# Binding a strand and its neighbouring helix on an amino-acid acetyltransferase

How does a small protein grip a surface that asks for several kinds of chemistry at once? Our target, an amino-acid acetyltransferase from Actinomycetes, presents a strand with backbone groups available for hydrogen bonding. Beside it lies a helix that mixes greasy, polar and charged side chains. A binder has to suit them all, because any polar group it covers gives up contact with water.

Here is the target sequence, which may be one domain of the enzyme: MATGRILRALPSWFGLEEAVRDYVGDASVLPSYLAVSGSATIGVALVRRHFPESAELHLIAVHPDARGSGAGTLLLNAVEEDLRCAGVRLLQVKTIGASYEHEGYAQTRGFYRARGFLPVAEMRGLVWDGPTLLLVKVIAPDP

And here is our starting minibinder, 71 residues long: NQHIIDVEEAAKKVLSMLSEEEREEFLEIMESGENPEERAYKLLEDKFPGKSEDEIESMFLILIIYYRQNQ

Backbone model:
Amino acid sequence: MATGRILRALPSWFGLEEAVRDYVGDASVLPSYLAVSGSATIGVALVRRHFPESAELHLIAVHPDARGSGAGTLLLNAVEEDLRCAGVRLLQVKTIGASYEHEGYAQTRGFYRARGFLPVAEMRGLVWDGPTLLLVKVIAPDP
Amino acid sequence: NQHIIDVEEAAKKVLSMLSEEEREEFLEIMESGENPEERAYKLLEDKFPGKSEDEIESMFLILIIYYRQNQ
């Protein structure tokens, strides 16, 4: 299972096996995007549709061997284009909030901010005991 | 529902949209070592002025991943 293989290869994944099983299950029912290079899947994104106007980037992950390749950007561009064509206006993502100090999550927040995601709220106890930062990107309607 | 971005297939499609001279220019840029990503991006931007920045970025990344895999 490409989703499971990628997630199990990532270091420092808190609560790793239970979370991996949940994402693998989600991959079987949610719209999924795979970046494939040669015979290998190098990245995955999972999208959840909440309303006709609103979607969530539920997971985006790149295999460590493909880190720095641009695969995450490639996946997000494909997700955003499909959502734009479907008339979706808002793309949200939940990530670890800044009040929880972690070097890797700071890089993740930077990735989203560079791509135009805007902070909406930071909440504790939403999906875990610590802080969750809710980010939203406005998807421009059809040109 | 599963959407697959096959880098090799996508790269072949992008390359087919370039002239032979443009393909040779891309290879020269990537081999030169002097700002190859910036120059390759500009090559695609100049060729496809009607495409969005995201489309150009995706085409660029596809070609870069493809080129590096075939080194």
């Amino acid at each position: 299972m490409a989703t499971g293989r990628i997630l199990r290869a990532l270091p420092s994944w808190f609560g790793l096996e239970e979370a991996v099983r949940d994402y693998v299950g989600d991959a079987s029912v949610l719209p999924s995007y795979l970046a494939v290079s040669g015979s290998a899947t190098i990245g995955v994104a999972l999208v959840r549709r909440h309303f006709p106007e609103s979607a969530e980037l539920h997971l985006i992950a790149v295999h460590p061997d493909a880190r720095g390749s641009g695969a995450g950007t490639l996946l997000l561009n494909a997700v955003e284009e499909d959502l734009r064509c479907a008339g979706v206006r808002l793309l949200q993502v939940k990530t670890i909030g800044a009040s929880y100090e972690h070097e890797g999550y700071a890089q993740t927040r930077g990735f989203y901010r560079a791509r135009g995601f805007l902070p909406v709220a930071e909440m504790r106890g939403l999906v875990w005991d610590g802080p969750t930062l809710l980010l939203v990107k406005v998807i421009a309607p059809d040109p | 529902n599963q959407h697959i971005i096959d880098v090799e297939e996508a790269a072949k499609k992008v390359l087919s949209m370039l002239s032979e001279e443009e393909r040779e220019e891309f290879l020269e840029i990537m081999e030169s070592g002097e700002n190859p990503e910036e120059r390759a991006y500009k090559l695609l931007e100049d060729k496809f002025p009607g495409k969005s920045e995201d489309e150009i970025e995706s085409m660029f990344l596809i070609l870069i991943i493809y080129y590096r895999q075939n080194q």

Every structure and every gain or loss in binding is a computed prediction, unchecked by experiment.

The binder meets the target in two places. Its N-terminal strand pairs with the target strand around Ser32 to Val36, and its fourth helix lies along the target's Ser69 to Asn77. We make each variant from the best design so far, the template, and compare the two. Mutations are always in the binder.

## 1. p.Gln2Trp and p.Glu8Ser

We begin with p.Gln2Trp and p.Glu8Ser together, and the variant is far inferior by the score. In the template, strand residue Gln2 rests against the target's Leu34, while Glu8, in the first helix, touches Ser37 and hydrogen-bonds to the Gly38 backbone. The variant cannot be placed reliably on the target. A bulky indole might crowd the strand, or serine might be too short, but we cannot apportion the blame.

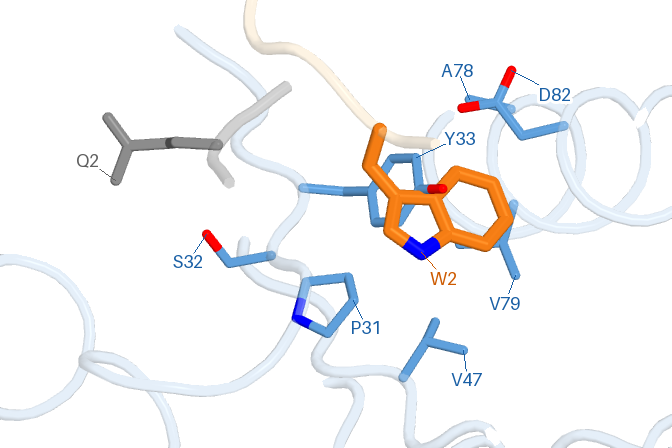
The p.Gln2Trp mutation near target Pro31, Ser32 and Tyr33, with the variant laid onto the earlier pose, the old side chain gray, the new one orange and target residues blue. Here and below, any dashes link polar atoms that lie close in one sampled model; only those that persist from model to model count as bonds in the text.

## 2. p.Glu57Met

With p.Glu57Met, the score falls far below the template's. Glu57, in the fourth helix, lies against the target's Thr73 and hydrogen-bonds to Asn77. Methionine has similar reach but no charge and little capacity for hydrogen bonding, so it may be a poor neighbour for these polar residues. That is only an inference, since no dependable binding arrangement emerges.

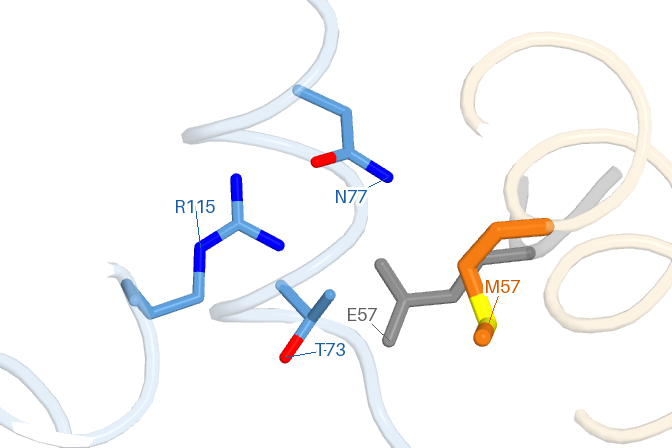
The p.Glu57Met mutation with target Thr73, Asn77 and Arg115.

## 3. p.Ile4Val

Next comes p.Ile4Val, which scores about level with the template. Both side chains touch the target's Val36, and both are β-branched, a shape that suits strands. The extra carbon of isoleucine seems to add little, and we keep the template.

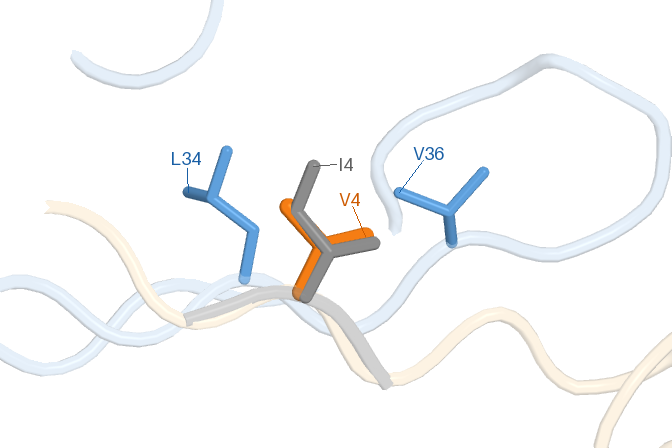
The p.Ile4Val mutation beside target Leu34 and Val36.

## 4. p.Ile5Met

One residue along, p.Ile5Met is inferior by the score. Ile5 makes backbone hydrogen bonds with the target's Leu34 and Val36, and its side chain meets Leu74 and Leu75. Methionine keeps all this and also reaches Ala35 and Ala78, while binder Glu8 gains a hydrogen bond to Ser37. So the contacts don't explain the loss. Perhaps a flexible chain supports the strand less well than a branched one.

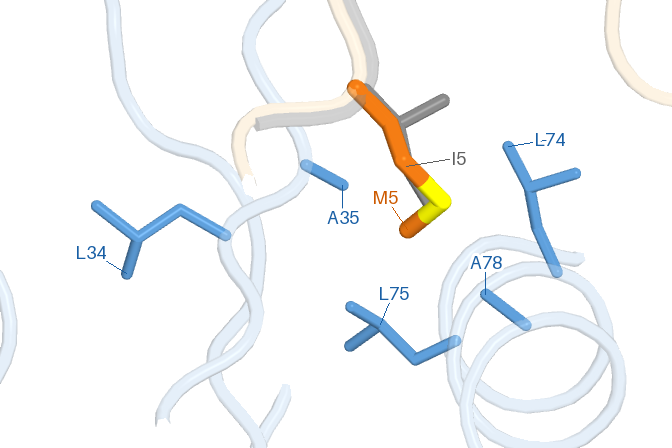
The p.Ile5Met mutation among target Leu34, Ala35, Leu74, Leu75 and Ala78.

## 5. p.Glu57His and p.Gln69Thr

Combining p.Glu57His with p.Gln69Thr leaves the score essentially unchanged, so the template stays. Threonine, at the far end of the fourth helix, preserves glutamine's hydrogen bond to the target's Ser37. Histidine loses Thr73 and Asn77 and finds no lasting partner. Binder Ser58 also releases Asn77, but Ile65 picks up Gly70 and Leu74, and Asp54 moves away from the target's like-charged Glu80.

Gains may be offsetting losses. Notice that Glu57 can be replaced in this combination, so its lost contacts alone may not explain the methionine result.

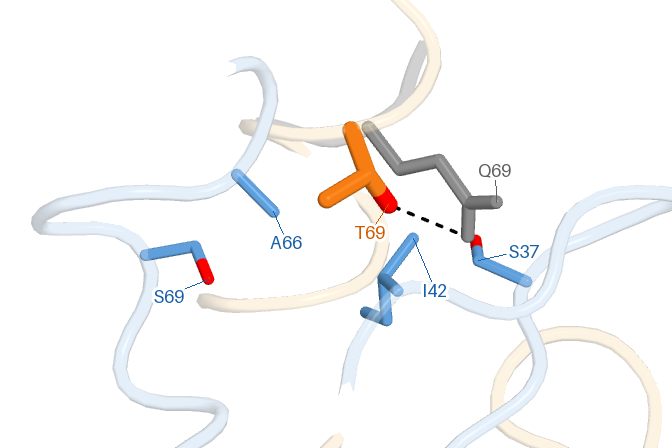
The p.Gln69Thr mutation near target Ser37, Ile42, Ala66 and Ser69, with the old binder laid onto the new pose.

## 6. p.Glu8Leu

The p.Glu8Leu variant proves inferior to the template by the score. Leucine touches the target's Gly38, but the hydrogen bond to that backbone and the contact with Ser37 are gone. Further away, binder Ser58 loses its bond to Asn77 and Glu57 leaves Thr73, although Ile65 gains contacts. A hydrocarbon plausibly suits this polar turn poorly, though the wider rearrangement may matter too.

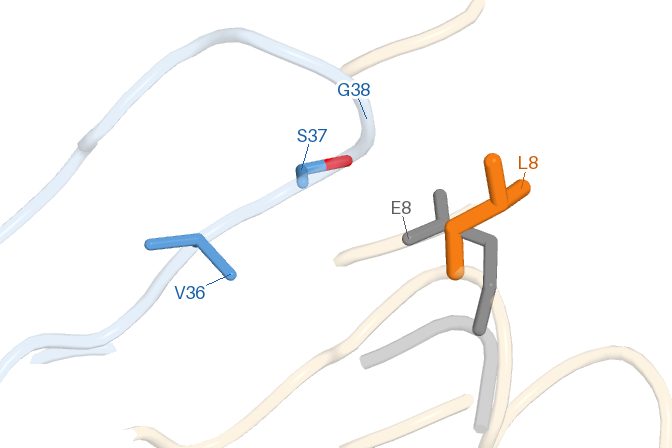
The p.Glu8Leu mutation next to target Val36, Ser37 and Gly38.

## 7. p.Gln69Lys

Now take p.Gln69Lys: by the score, it is inferior by a wide margin. Glutamine hydrogen-bonds to the target's Ser37, as threonine did, whereas the lysine variant has no trustworthy docked position. Those neutral side chains can both donate and accept hydrogen bonds. Lysine only donates, and its length and charge may be hard to accommodate here.

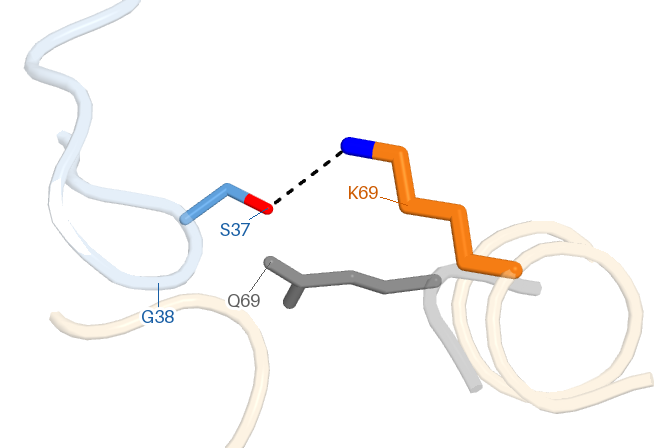
The p.Gln69Lys mutation with target Ser37 and Gly38.

## 8. p.Ile56Val and p.Ile62Phe

The pair p.Ile56Val and p.Ile62Phe is superior by the score and becomes our template. Both sit in the fourth helix. Position 56 has no persistent target contact before or after, while Phe62 meets the target's Leu74, as isoleucine did. In the binder strand, Ile4 gains Leu34, and Ile5 trades Leu74 for Ala78. Glu8 loses its contacts with Ser37 and Gly38, so these are evidently not indispensable.

An aromatic ring might cover Leu74 more fully, but neither mutation is tested alone, and the credit belongs to the pair.

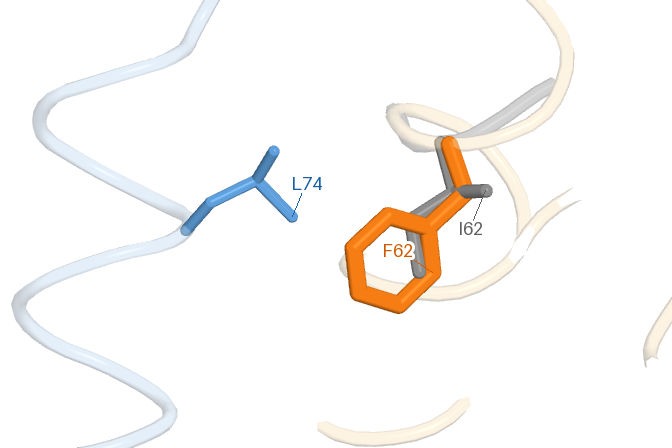
The p.Ile62Phe mutation against target Leu74.

## 9. p.Asp54Asn

On this new background, p.Asp54Asn gives a superior score, and we carry it forward. Asp54, at the near end of the fourth helix, touches the target's Asn77 but puts a negative charge close to Glu80. Asparagine has nearly the same shape without the charge. It keeps the contact and adds a backbone hydrogen bond to Asn77. Relief of repulsion is a likely reason for the gain, which comes even though binder Asn1 loses hydrogen bonds to the target's Val29 and Leu30 backbone.

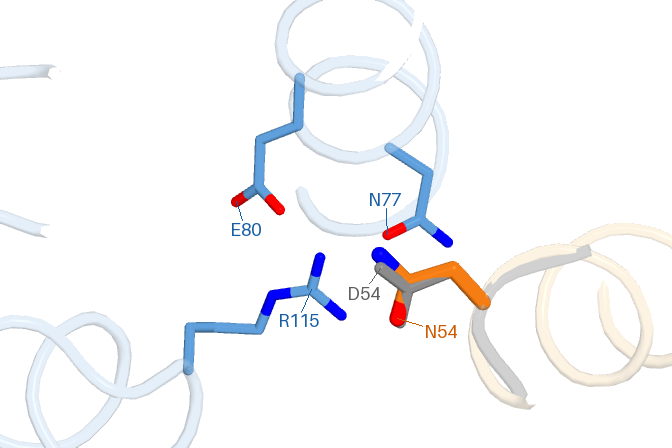
The p.Asp54Asn mutation with target Asn77, Glu80 and Arg115.

## 10. p.Ile65Met

The mutation p.Ile65Met is superior by the score, so it joins the template. Ile65, in the fourth helix, contacts the target's Ser69, and methionine holds that contact while extending to Leu74. Elsewhere, binder His3 gains a hydrogen bond to the Ser32 backbone and Val7 loses side-chain contact with Val36. The longer, flexible chain probably reaches the leucine more easily. Recall that the same substitution lost ground at position 5: its value depends on the surroundings.

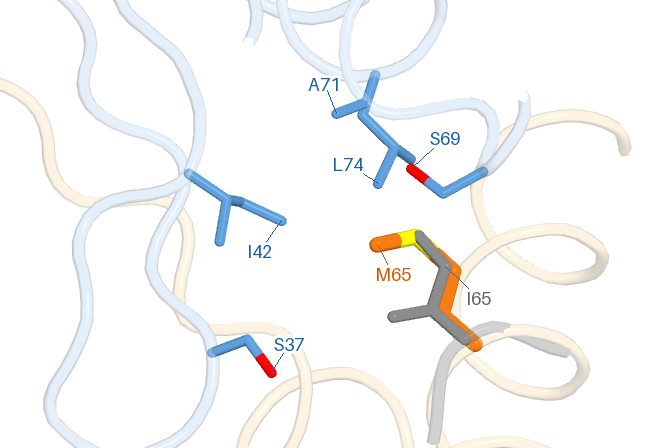
The p.Ile65Met mutation among target Ser37, Ile42, Ser69, Ala71 and Leu74.

## 11. p.Phe60Met

For p.Phe60Met, the score is superior to the template's, and we adopt it. Neither residue at this fourth-helix position makes sustained contact with the target, and binder His3 even loses the bond it just gained to Ser32. The interface offers no explanation. An effect on the binder's own packing is possible, but that is conjecture.

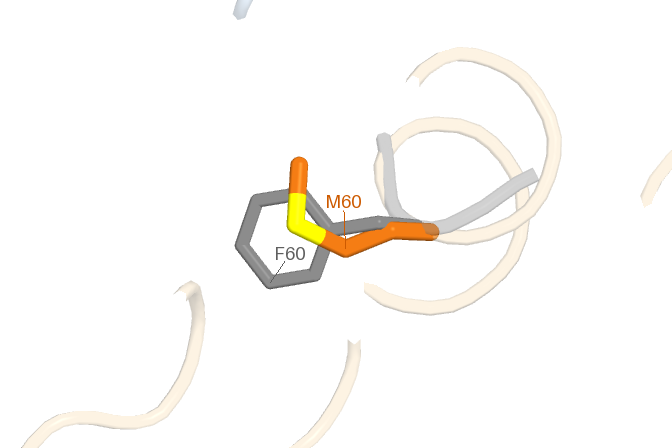
The p.Phe60Met mutation, with no target residue close enough to be drawn.

## 12. p.Ser58Glu

Introducing p.Ser58Glu makes the design markedly inferior by the score. Ser58, in the fourth helix, hydrogen-bonds to the target's Asn77. Glutamate keeps that bond and also presses against Asn77 and Leu74. Meanwhile binder Glu8, which engages Ser37 and Gly38 again in the current template, loses both. A larger, charged group beside a leucine may be costly to strip of water, and may shift the binder. Extra contact does not guarantee tighter predicted binding.

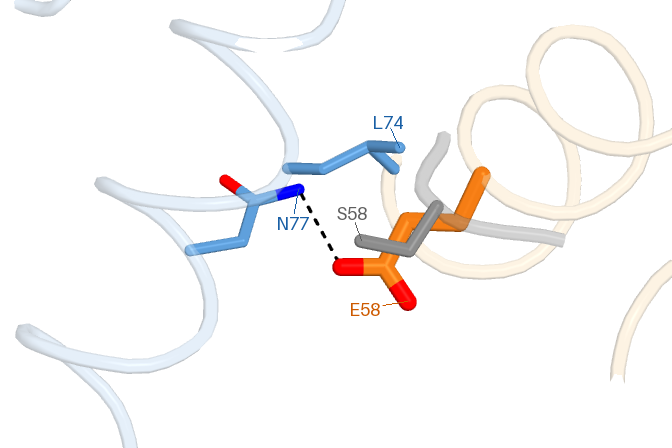
The p.Ser58Glu mutation beside target Leu74 and Asn77.

## 13. p.Asn1Gly

At the N-terminus, p.Asn1Gly scores much the same as the template, which we retain. Both residues make a backbone-to-backbone hydrogen bond with the target's Ser32. That bond needs no side chain, which is probably why removing one matters so little.

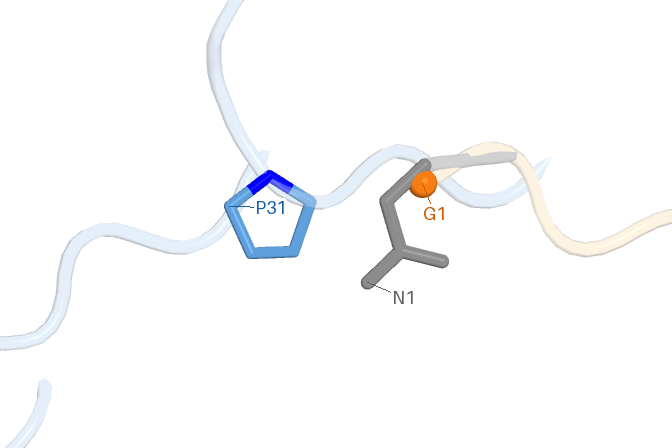
The p.Asn1Gly mutation near target Pro31.

## 14. p.Gln2Lys

With p.Gln2Lys, the variant is neither superior nor inferior by the score, and it is not kept. Glutamine rests against the target's Leu34, while lysine only grazes Leu34 and Ser32. This side-chain contact apparently contributes little, though tolerance of a flexible lysine need not extend to tryptophan.

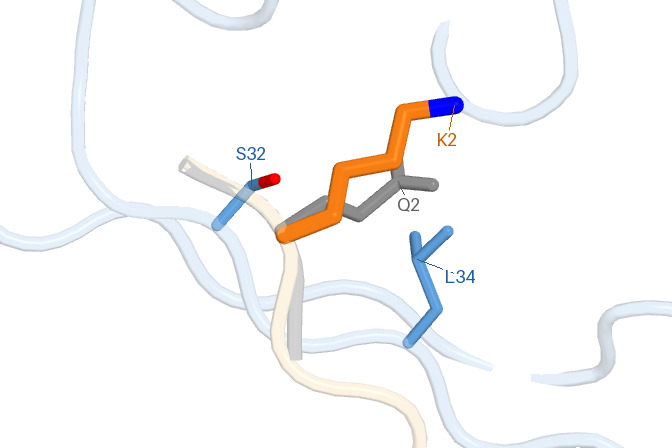
The p.Gln2Lys mutation with target Ser32 and Leu34.

## 15. p.Met65Gln

The score judges p.Met65Gln inferior to the template. Glutamine stays against the target's Ser69 and hydrogen-bonds to its backbone, but gives up Leu74. Binder Leu61 also leaves Gly70 and Gln69 loses its bond to Ser37, while Asn54 and Glu55 come against the target's Glu81. Methionine has now outscored both isoleucine and glutamine here, which suggests that this position rewards length and nonpolar character together.

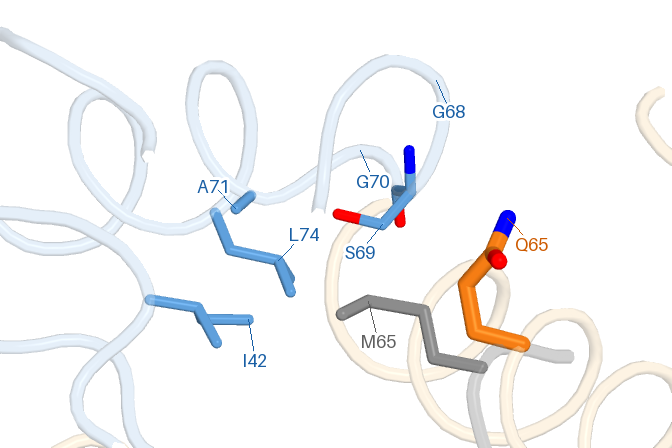
The p.Met65Gln mutation near target Ile42, Ser69, Gly70 and Leu74.

## 16. p.Leu61Ser

The p.Leu61Ser variant is far inferior by the score. From the middle of the fourth helix, Leu61 spans the target's Gly70, Thr73 and Leu74, whereas serine touches only Leu74. Glycine leaves an open patch on the target that leucine can cover. Serine probably leaves a gap there and brings a hydroxyl into greasy surroundings.

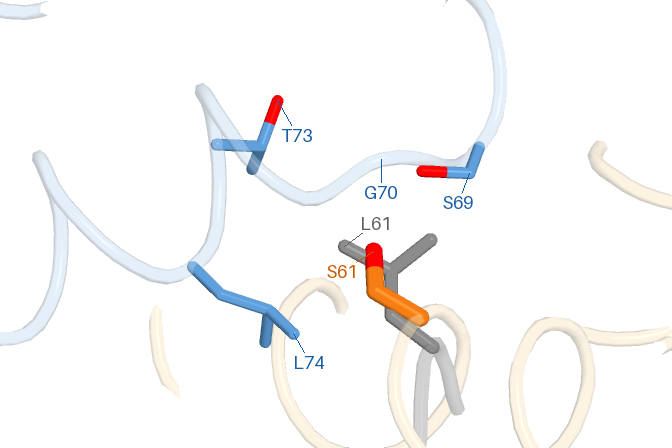
The p.Leu61Ser mutation facing target Ser69, Gly70, Thr73 and Leu74.

## What this target asks of a binder

The best design is variant 11, carrying p.Asp54Asn, p.Ile56Val, p.Phe60Met, p.Ile62Phe and p.Ile65Met. It is far superior to the starting design by the score, and its interface is predicted with confidence.

Its sequence is: NQHIIDVEEAAKKVLSMLSEEEREEFLEIMESGENPEERAYKLLEDKFPGKSENEVESMMLFLIMYYRQNQ

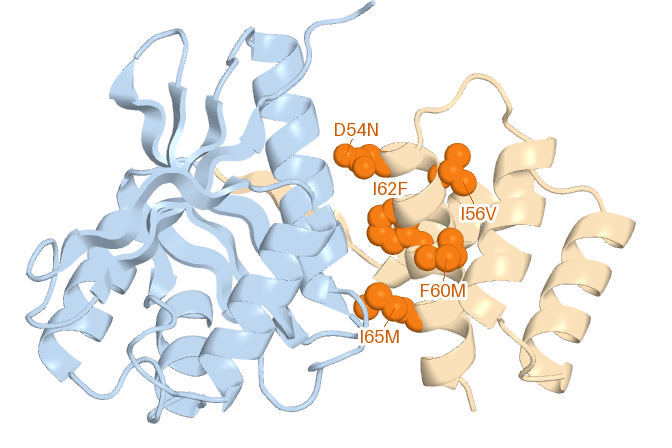
The whole final complex, with the target pale blue, the binder pale orange and side chains that differ from the start as orange spheres.

The predictions favor a binder strand whose backbone, through positions 1, 3, 5 and 7, pairs with the target's Ser32, Leu34 and Val36. Side chains at 1 and 2 have some freedom, isoleucine or valine serves at 4, and isoleucine is preferred to methionine at 5.

They also favor nonpolar cover for the target's Leu74, supplied by binder Leu61, Phe62 and Met65. Phe62 is supported only together with Val56, and Met60 helps for reasons the contacts do not reveal.

Around that centre, the models prefer polar partners. Binder Glu8 and Gln69 bond to the target's Ser37, and a small Ser58 bonds to Asn77. In the final model, neutral Asn54 hydrogen-bonds to Asn77 and Glu80, while Glu57 bonds to Asn77 and forms a salt bridge with Arg115.

The choices to avoid, on these predictions, are negative charge at 54 or 58, lysine at 69, leucine at 8, methionine at 57, and Trp2 combined with Ser8. They likewise argue against trading the nonpolar side chains at 61 and 65 for polar ones, even when a new hydrogen bond is on offer.